User: My target is a bacterial cytoplasmic protein: MNVGVARVSLRLPENMSLKGKRQVLKSITGRVRSRFDVAVAEVDDNDAWQLATIGVCTISNDKRHSNQVLSRVIDFIVNGHFDAEILDYNIEIIDV

My starting nanobody is: EVQLVESGGGLVQAGGSLRLSCVASGITLSNSLNAWYRQPPGNERDWVATILRDLTMYADSVKGRFTVSRDNAKNTLYLQMNSLEPEDTATYYCWDSSADIWGQGTLVTVSS

Structure prediction before any mutation:
């Protein structure tokens, strides 16, 4: 059994408020949650209006499947026409 | 028809280098996340490297030795493998996340 964990760092270049940041992240996480069988949340509680980190995780018996699912989520976030630019991401598959 | 075709595999001695290619037809690689996976004999298919736009990621076991790249003009994904070890012996597959398709694989054998 494995836990797949992805961390996606985003820049929100057009955002001018903490409220606007929350709305963009709610849009991203809501659409990820509706399309993929994953848990997703903002995971870095910083006050920067133009920076955000999203955490995504899944549980599976198949490490390849976990990596593919997380990769598709990252692709969706980057190419899904959100007001966000990707800065970095990381995927880790953890045996449990 | 949408297709990924890997090539460049072969037999190499430990410490050697190989460059794998994955040519895409029917899709444009630059629009999606592309990855290399490998399946060692008798084992499951494991992730190796990923490229999305300018961002690359590597499995810890290959970091510093392997480099993933893409030539958008040739619609081709590459994996440069340096300092090869016997544990790198596997069939290597490329994957496109957007179309969710695999190539047929290319065999890499690293002898001691």
């Amino acid at each position: 059994m494995n836990v797949g964990v992805a961390r996606v760092s985003l820049r929100l270049p057009e955002n001018m408020s903490l409220k606007g940041k929350r709305q963009v992240l709610k849009s991203i996480t809501g659409r990820v949650r509706s399309r993929f069988d994953v848990a997703v949340a903002e995971v870095d509680d910083n006050d920067a209006w133009q920076l955000a980190t999203i955490g995504v995780c899944t549980i599976s018996n198949d490490k390849r499947h976990s990596n593919q699912v997380l990769s598709r989520v990252i692709d969706f976030i980057v190419n899904g026409h959100f007001d966000a630019e990707i800065l970095d991401y990381n995927i880790e598959i953890i045996d449990v | 028809e949408v297709q990924l075709v890997e090539s460049g595999g072969g037999l190499v001695q430990a410490g050697g280098s190989l460059r794998l290619s994955c040519v895409a037809s029917g899709i444009t690689l630059s629009n999606s996340l592309n990855a290399w996976y490998r399946q060692p004999p008798g084992n499951e298919r494991d992730w190796v490297a990923t490229i999305l736009r300018d961002l690359t990621m590597y499995a810890d076991s290959v970091k510093g030795r392997f480099t993933v790249s893409r030539d958008n003009a040739k619609n081709t994904l590459y994996l440069q493998m340096n300092s090869l070890e016997p544990e790198d012996t596997a069939t290597y597959y490329c994957w496109d996340s957007s179309a969710d398709i695999w190539g047929q694989g290319t065999l890499v054998t690293v002898s001691s």

How does it sit?

Reply: Every structure and outcome here comes from computer prediction, with nothing measured in a lab. Numbering is sequential along each chain, rather than by an antibody scheme.

The nanobody covers a target helix, spanning R64 to N79, and the neighboring strand, I86 to I91. Its framework residues Y37, R45 and W102 meet the target's R64. L33 in CDR1 and W95 in CDR3 lie along the helix, while CDR2 reaches the strand through L55 and M57.

User: Rate T50V+L52I as positive, negative or null for affinity.

Reply: Strongly negative, by prediction. In CDR2, T50 grazes the target's Y89 and L52 rests against its V78. The mutant cannot be placed reliably, so neither change can be singled out.

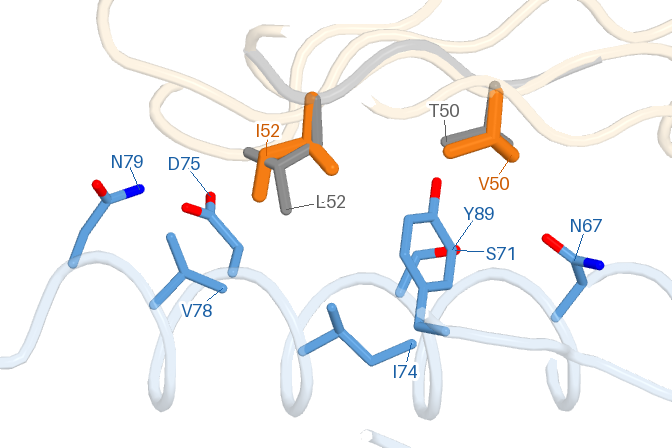
T50V+L52I overlaid on the earlier pose near target V78 and Y89, with old side chains gray, new ones orange and target residues blue. Only one of the repeated predictions is pictured each time, with dashes for its possible hydrogen bonds; the discussion ignores those that don't recur across predictions.

User: Explain what L33H does to binding.

Reply: It is predicted to impair binding severely. Leucine lies against the target's S71 and D75, and with histidine no dependable pose emerges. A polar ring may suit this spot poorly.

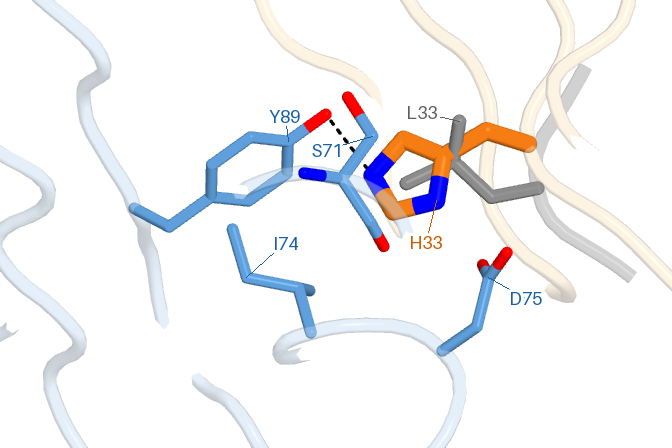
L33H beside target S71, I74, D75 and Y89.

User: Which way does N31G+M57Q shift affinity?

Reply: Upward; predicted affinity rises. N31 only skims the helix, whereas G31 hydrogen-bonds to the target's N79 through its backbone. M57 simply rests on the target's Y89 and N90, but glutamine's amide can hydrogen-bond, and Q57 does so with Y89's backbone and with N90. Either change could be responsible, and both enter the running best.

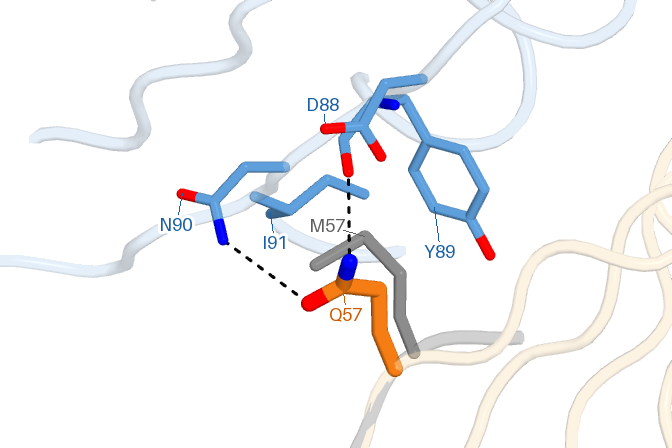
M57Q beside target D88, Y89, N90 and I91.

User: Should I prioritize L33F?

Reply: Not in this background; predicted binding falls sharply. L33 now nestles against the target's S71, I74 and D75. The mutant has no trustworthy pose, leaving the cause unclear.

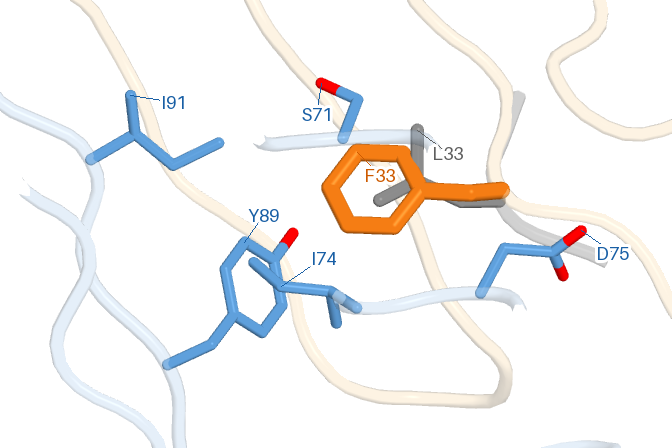
L33F beside target S71, I74, D75 and Y89.

User: How would you rate G31P+L52V+L55H+W95Y?

Reply: Negative, most likely. P31 and V52 keep their predecessors' contacts, and H55 trades a backbone bond to the target's Y89 for bonds to its I86 and L87 backbone. In CDR3, W95 spans the target's Q68, S71 and R72, while the smaller tyrosine reaches only Q68. Framework Y37 also loses its hold. Reduced helix coverage may explain the drop.

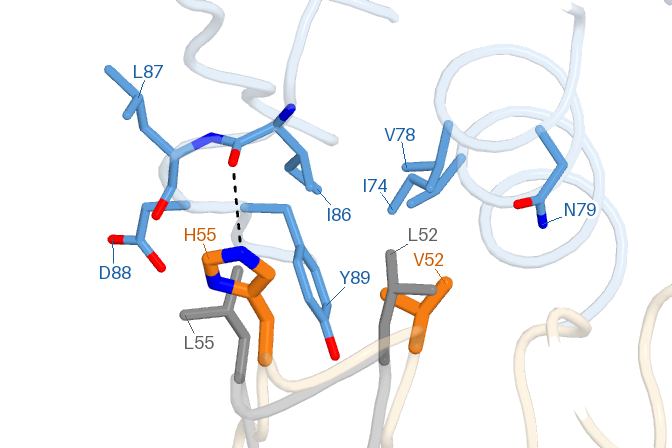
L55H and L52V near target V78, I86, L87 and Y89.

User: What does G31A+L33R do to binding?

Reply: It is expected to weaken binding greatly. No reliable pose remains to show G31's bond to the target's N79. Arginine puts a charge where leucine meets the target's nonpolar I74, which may be costly, though alanine could also contribute.

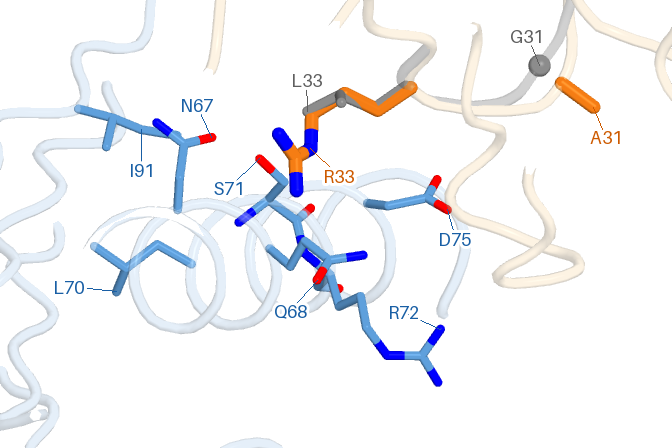
G31A+L33R overlaid on the earlier pose near target S71, R72 and D75.

User: Predict the direction for L52Q.

Reply: Steeply downward, by prediction. Leucine touches the target's V78 and Y89, and the glutamine mutant has no convincing placement. That patch probably prefers a hydrophobic partner.

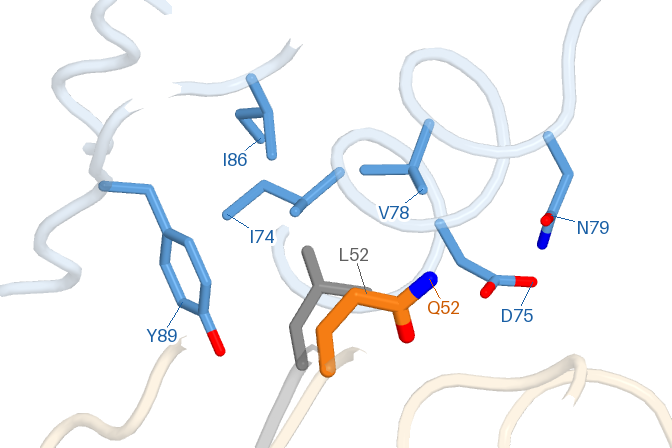
L52Q near target V78, I86 and Y89.

User: Is S97A worth prioritizing?

Reply: Yes; predicted binding rises, and it joins the running best. Serine in CDR3 hydrogen-bonds to the target's R72 and D75. Alanine gives up those bonds but still touches both, while the binder's L33 gains a backbone bond to D75. The hydroxyl seems dispensable, and removing it may let the helix settle differently.

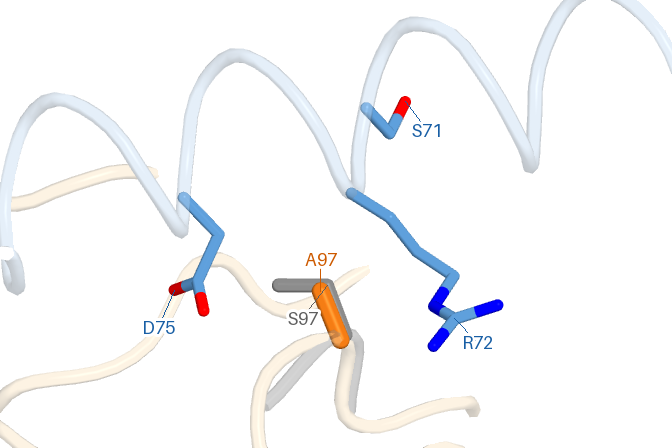
S97A beside target S71, R72 and D75.

User: Rate G31P+T50N+L55V+D100H.

Reply: Probably negative for affinity. P31 keeps the bond to the target's N79, and N50 adds one to its S71. However, V55 no longer reaches the target's I86, and H100 loses aspartate's salt bridge with its R72. Those losses may outweigh the gains.

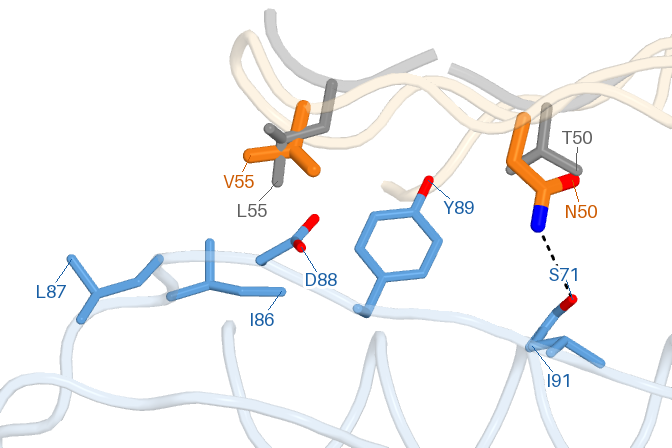
L55V and T50N near target S71, I86 and Y89.

User: Explain the effect of S32T+L55V+S98N+D100E.

Reply: Modelled binding is much weaker. T32 stays marginal, like serine, and E100 preserves the salt bridge to the target's R72. V55 again loses the target's I86, and N98 drops serine's hydrogen bond to its D75. Both losses are plausible causes, but neither is isolated.

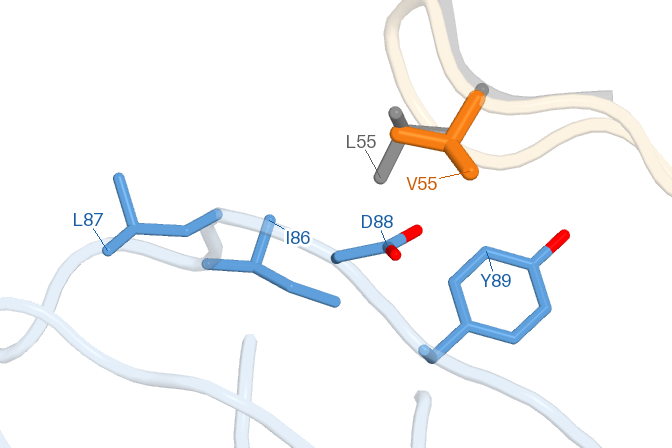
L55V beside target I86, L87, D88 and Y89.

User: Where does L33F+N34L+L52I+S98R move affinity?

Reply: Upward, by prediction, and all four enter the running best. F33 keeps leucine's helix contacts and also reaches the target's Y89. R98 replaces serine's hydrogen bond with a salt bridge to the target's acidic D75, and bonds to its N79. I52 keeps leucine's contacts, position 34 has no steady partner before or after, and the binder's T50 gains hydrogen bonds to Y89. Since L33F fares badly alone in an earlier background, its effect apparently depends on context.

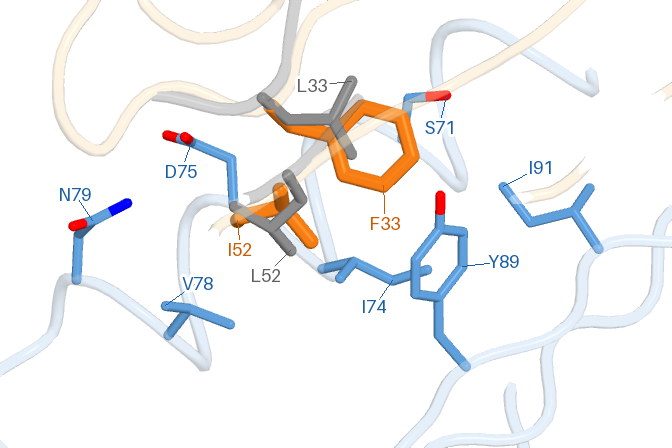
L33F and L52I near target I74, D75, V78 and Y89.

User: Should I prioritize D54S?

Reply: No particular reason; predicted binding is about the same. Neither side chain at this CDR2 position steadily touches the target, and the running best keeps D54.

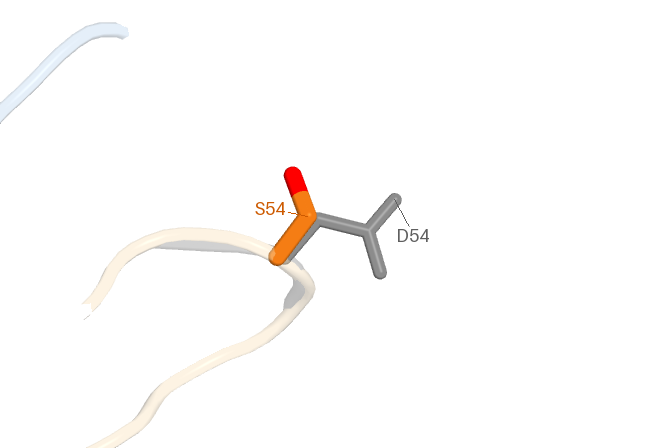
D54S, with no target residue close enough to draw.

User: Is F33Y positive, negative or null?

Reply: Predicted to be strongly negative. Tyrosine retains phenylalanine's contacts and adds a hydrogen bond to the target's S71, but the binder's T50 and L55 lose their backbone bonds to the target's Y89. The added hydroxyl may nudge CDR2 out of alignment with the strand.

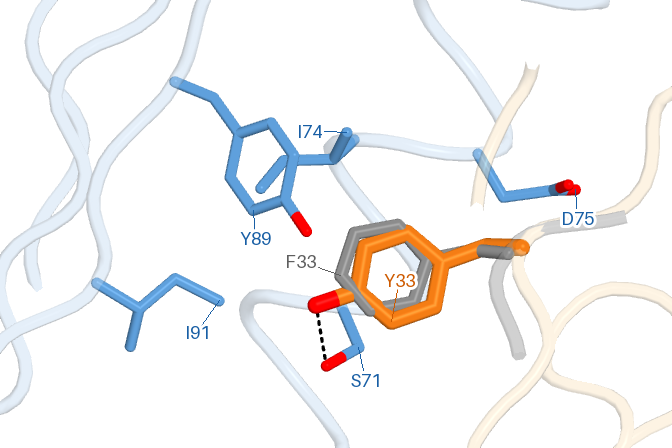
F33Y beside target S71, I74, D75 and Y89.

User: What does G31E+I51V do?

Reply: It is predicted to impair binding badly. G31 bonds to the target's N79 and I51 merely brushes its Y89, but the mutant's pose is unresolved. Glutamate may fit poorly where glycine sits, though the two changes cannot be separated.

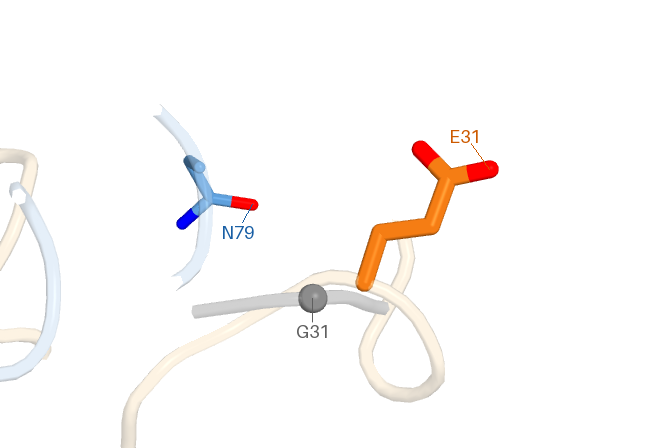
G31E beside target N79.

User: Predict the shift for R53F+W95H.

Reply: Downward; affinity likely drops a long way, and no credible pose emerges. R53 now only skirts the target, whereas W95 covers its Q68, S71 and R72. Losing that broad ring is the more obvious suspect, though unproven.

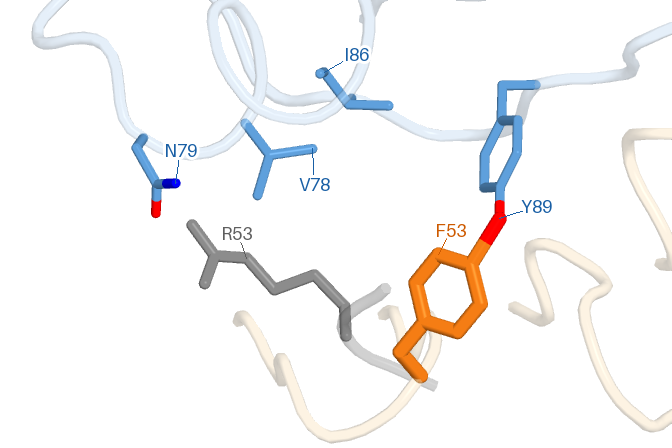
R53F near target V78, N79, I86 and Y89.

User: Would you prioritize G31A+T50V?

Reply: No; predicted binding falls heavily, with the placement left uncertain. G31 bonds to the target's N79, and T50 to its Y89. Valine has threonine's shape without the hydroxyl, which may matter, but alanine also appears in another poor mutant.

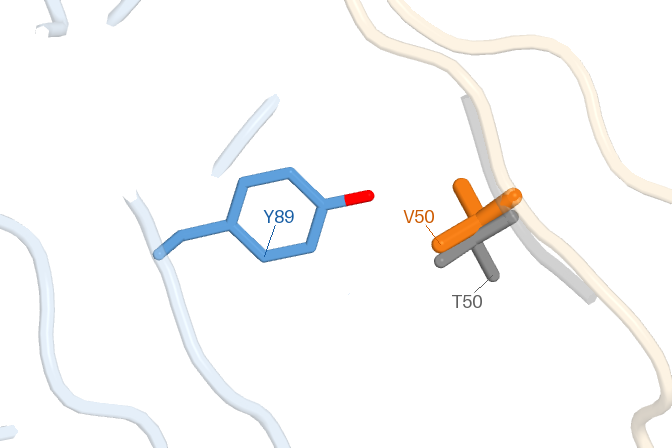
T50V beside target Y89.

User: Rate S32R+R53L.

Reply: Positive for affinity, most likely, and both join the running best. Position 32 only grazes the target's D75 before and after, and L53, like arginine, lightly touches its V78 and I86. These contacts do not explain the gain.

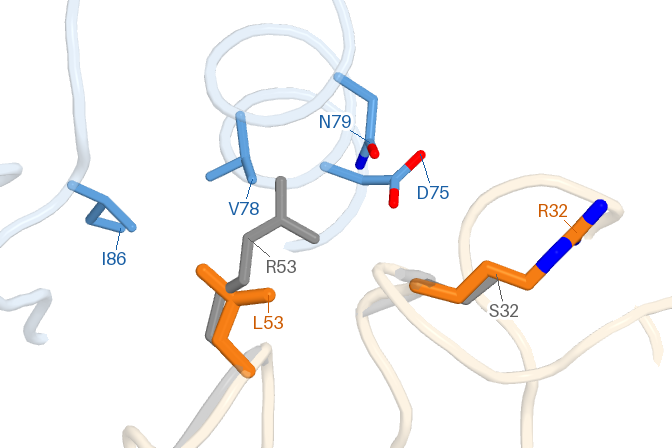
S32R+R53L near target D75, V78, N79 and I86.

User: Explain what T50R+I52L+L55Y+W95R does.

Reply: It is expected to impair binding severely, and no dependable pose results. The changes replace the binder's T50, I52 and L55, which all meet the target's Y89, and put a positive charge in place of W95 beside its R72. Crowding or repulsion could be responsible.

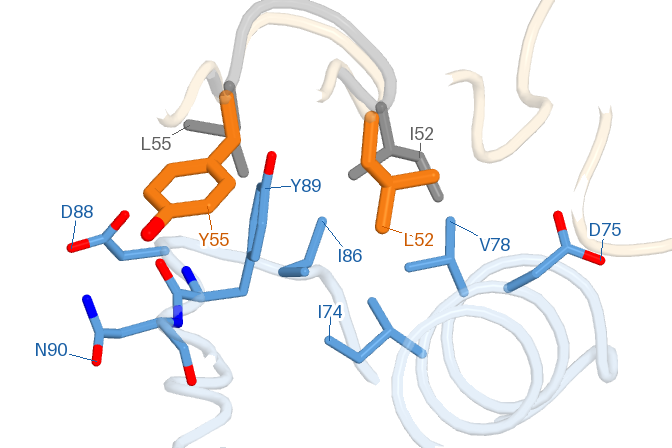
I52L and L55Y overlaid on the earlier pose near target V78, I86 and Y89.

User: Which design is best overall?

Reply: The one carrying N31G+S32R+L33F+N34L+L52I+R53L+M57Q+S97A+S98R, predicted to bind far better than the start, with a confidently modelled interface.

Its sequence is: EVQLVESGGGLVQAGGSLRLSCVASGITLSGRFLAWYRQPPGNERDWVATIILDLTQYADSVKGRFTVSRDNAKNTLYLQMNSLEPEDTATYYCWDARADIWGQGTLVTVSS

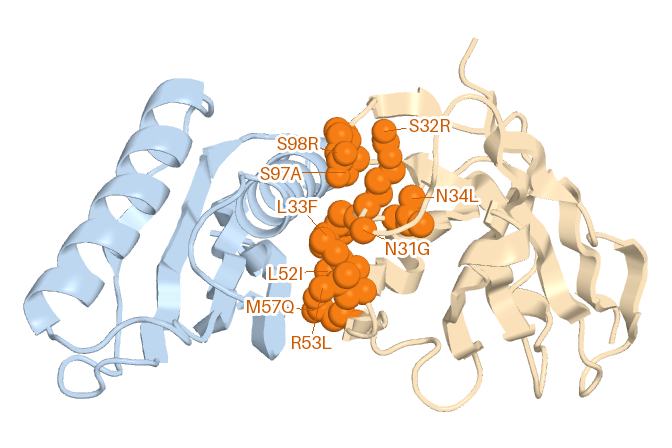
The final complex, with the target pale blue, the binder pale orange and side chains differing from the start as orange spheres.

User: What does this target want from a binder?

Reply: The predictions favor gripping helix and strand together. Along the helix, they favor a broad W95 over the target's Q68, S71 and R72, a small A97, and a positive R98 by its D75 and N79. G31 bonds to N79, and framework Y37, R45 and W102 cover the target's R64.

Between helix and strand, they favor hydrophobic side chains: F33, in the right context, against the target's I74 and Y89, and I52 against its V78. Along the strand, they favor L55 for its reach to the target's I86, with T50 and Q57 supplying hydrogen bonds around Y89.

They argue against histidine or tyrosine at binder position 33 and glutamine at 52. Less certainly, since these come only in combinations, they disfavor replacing G31, T50, L55 or W95.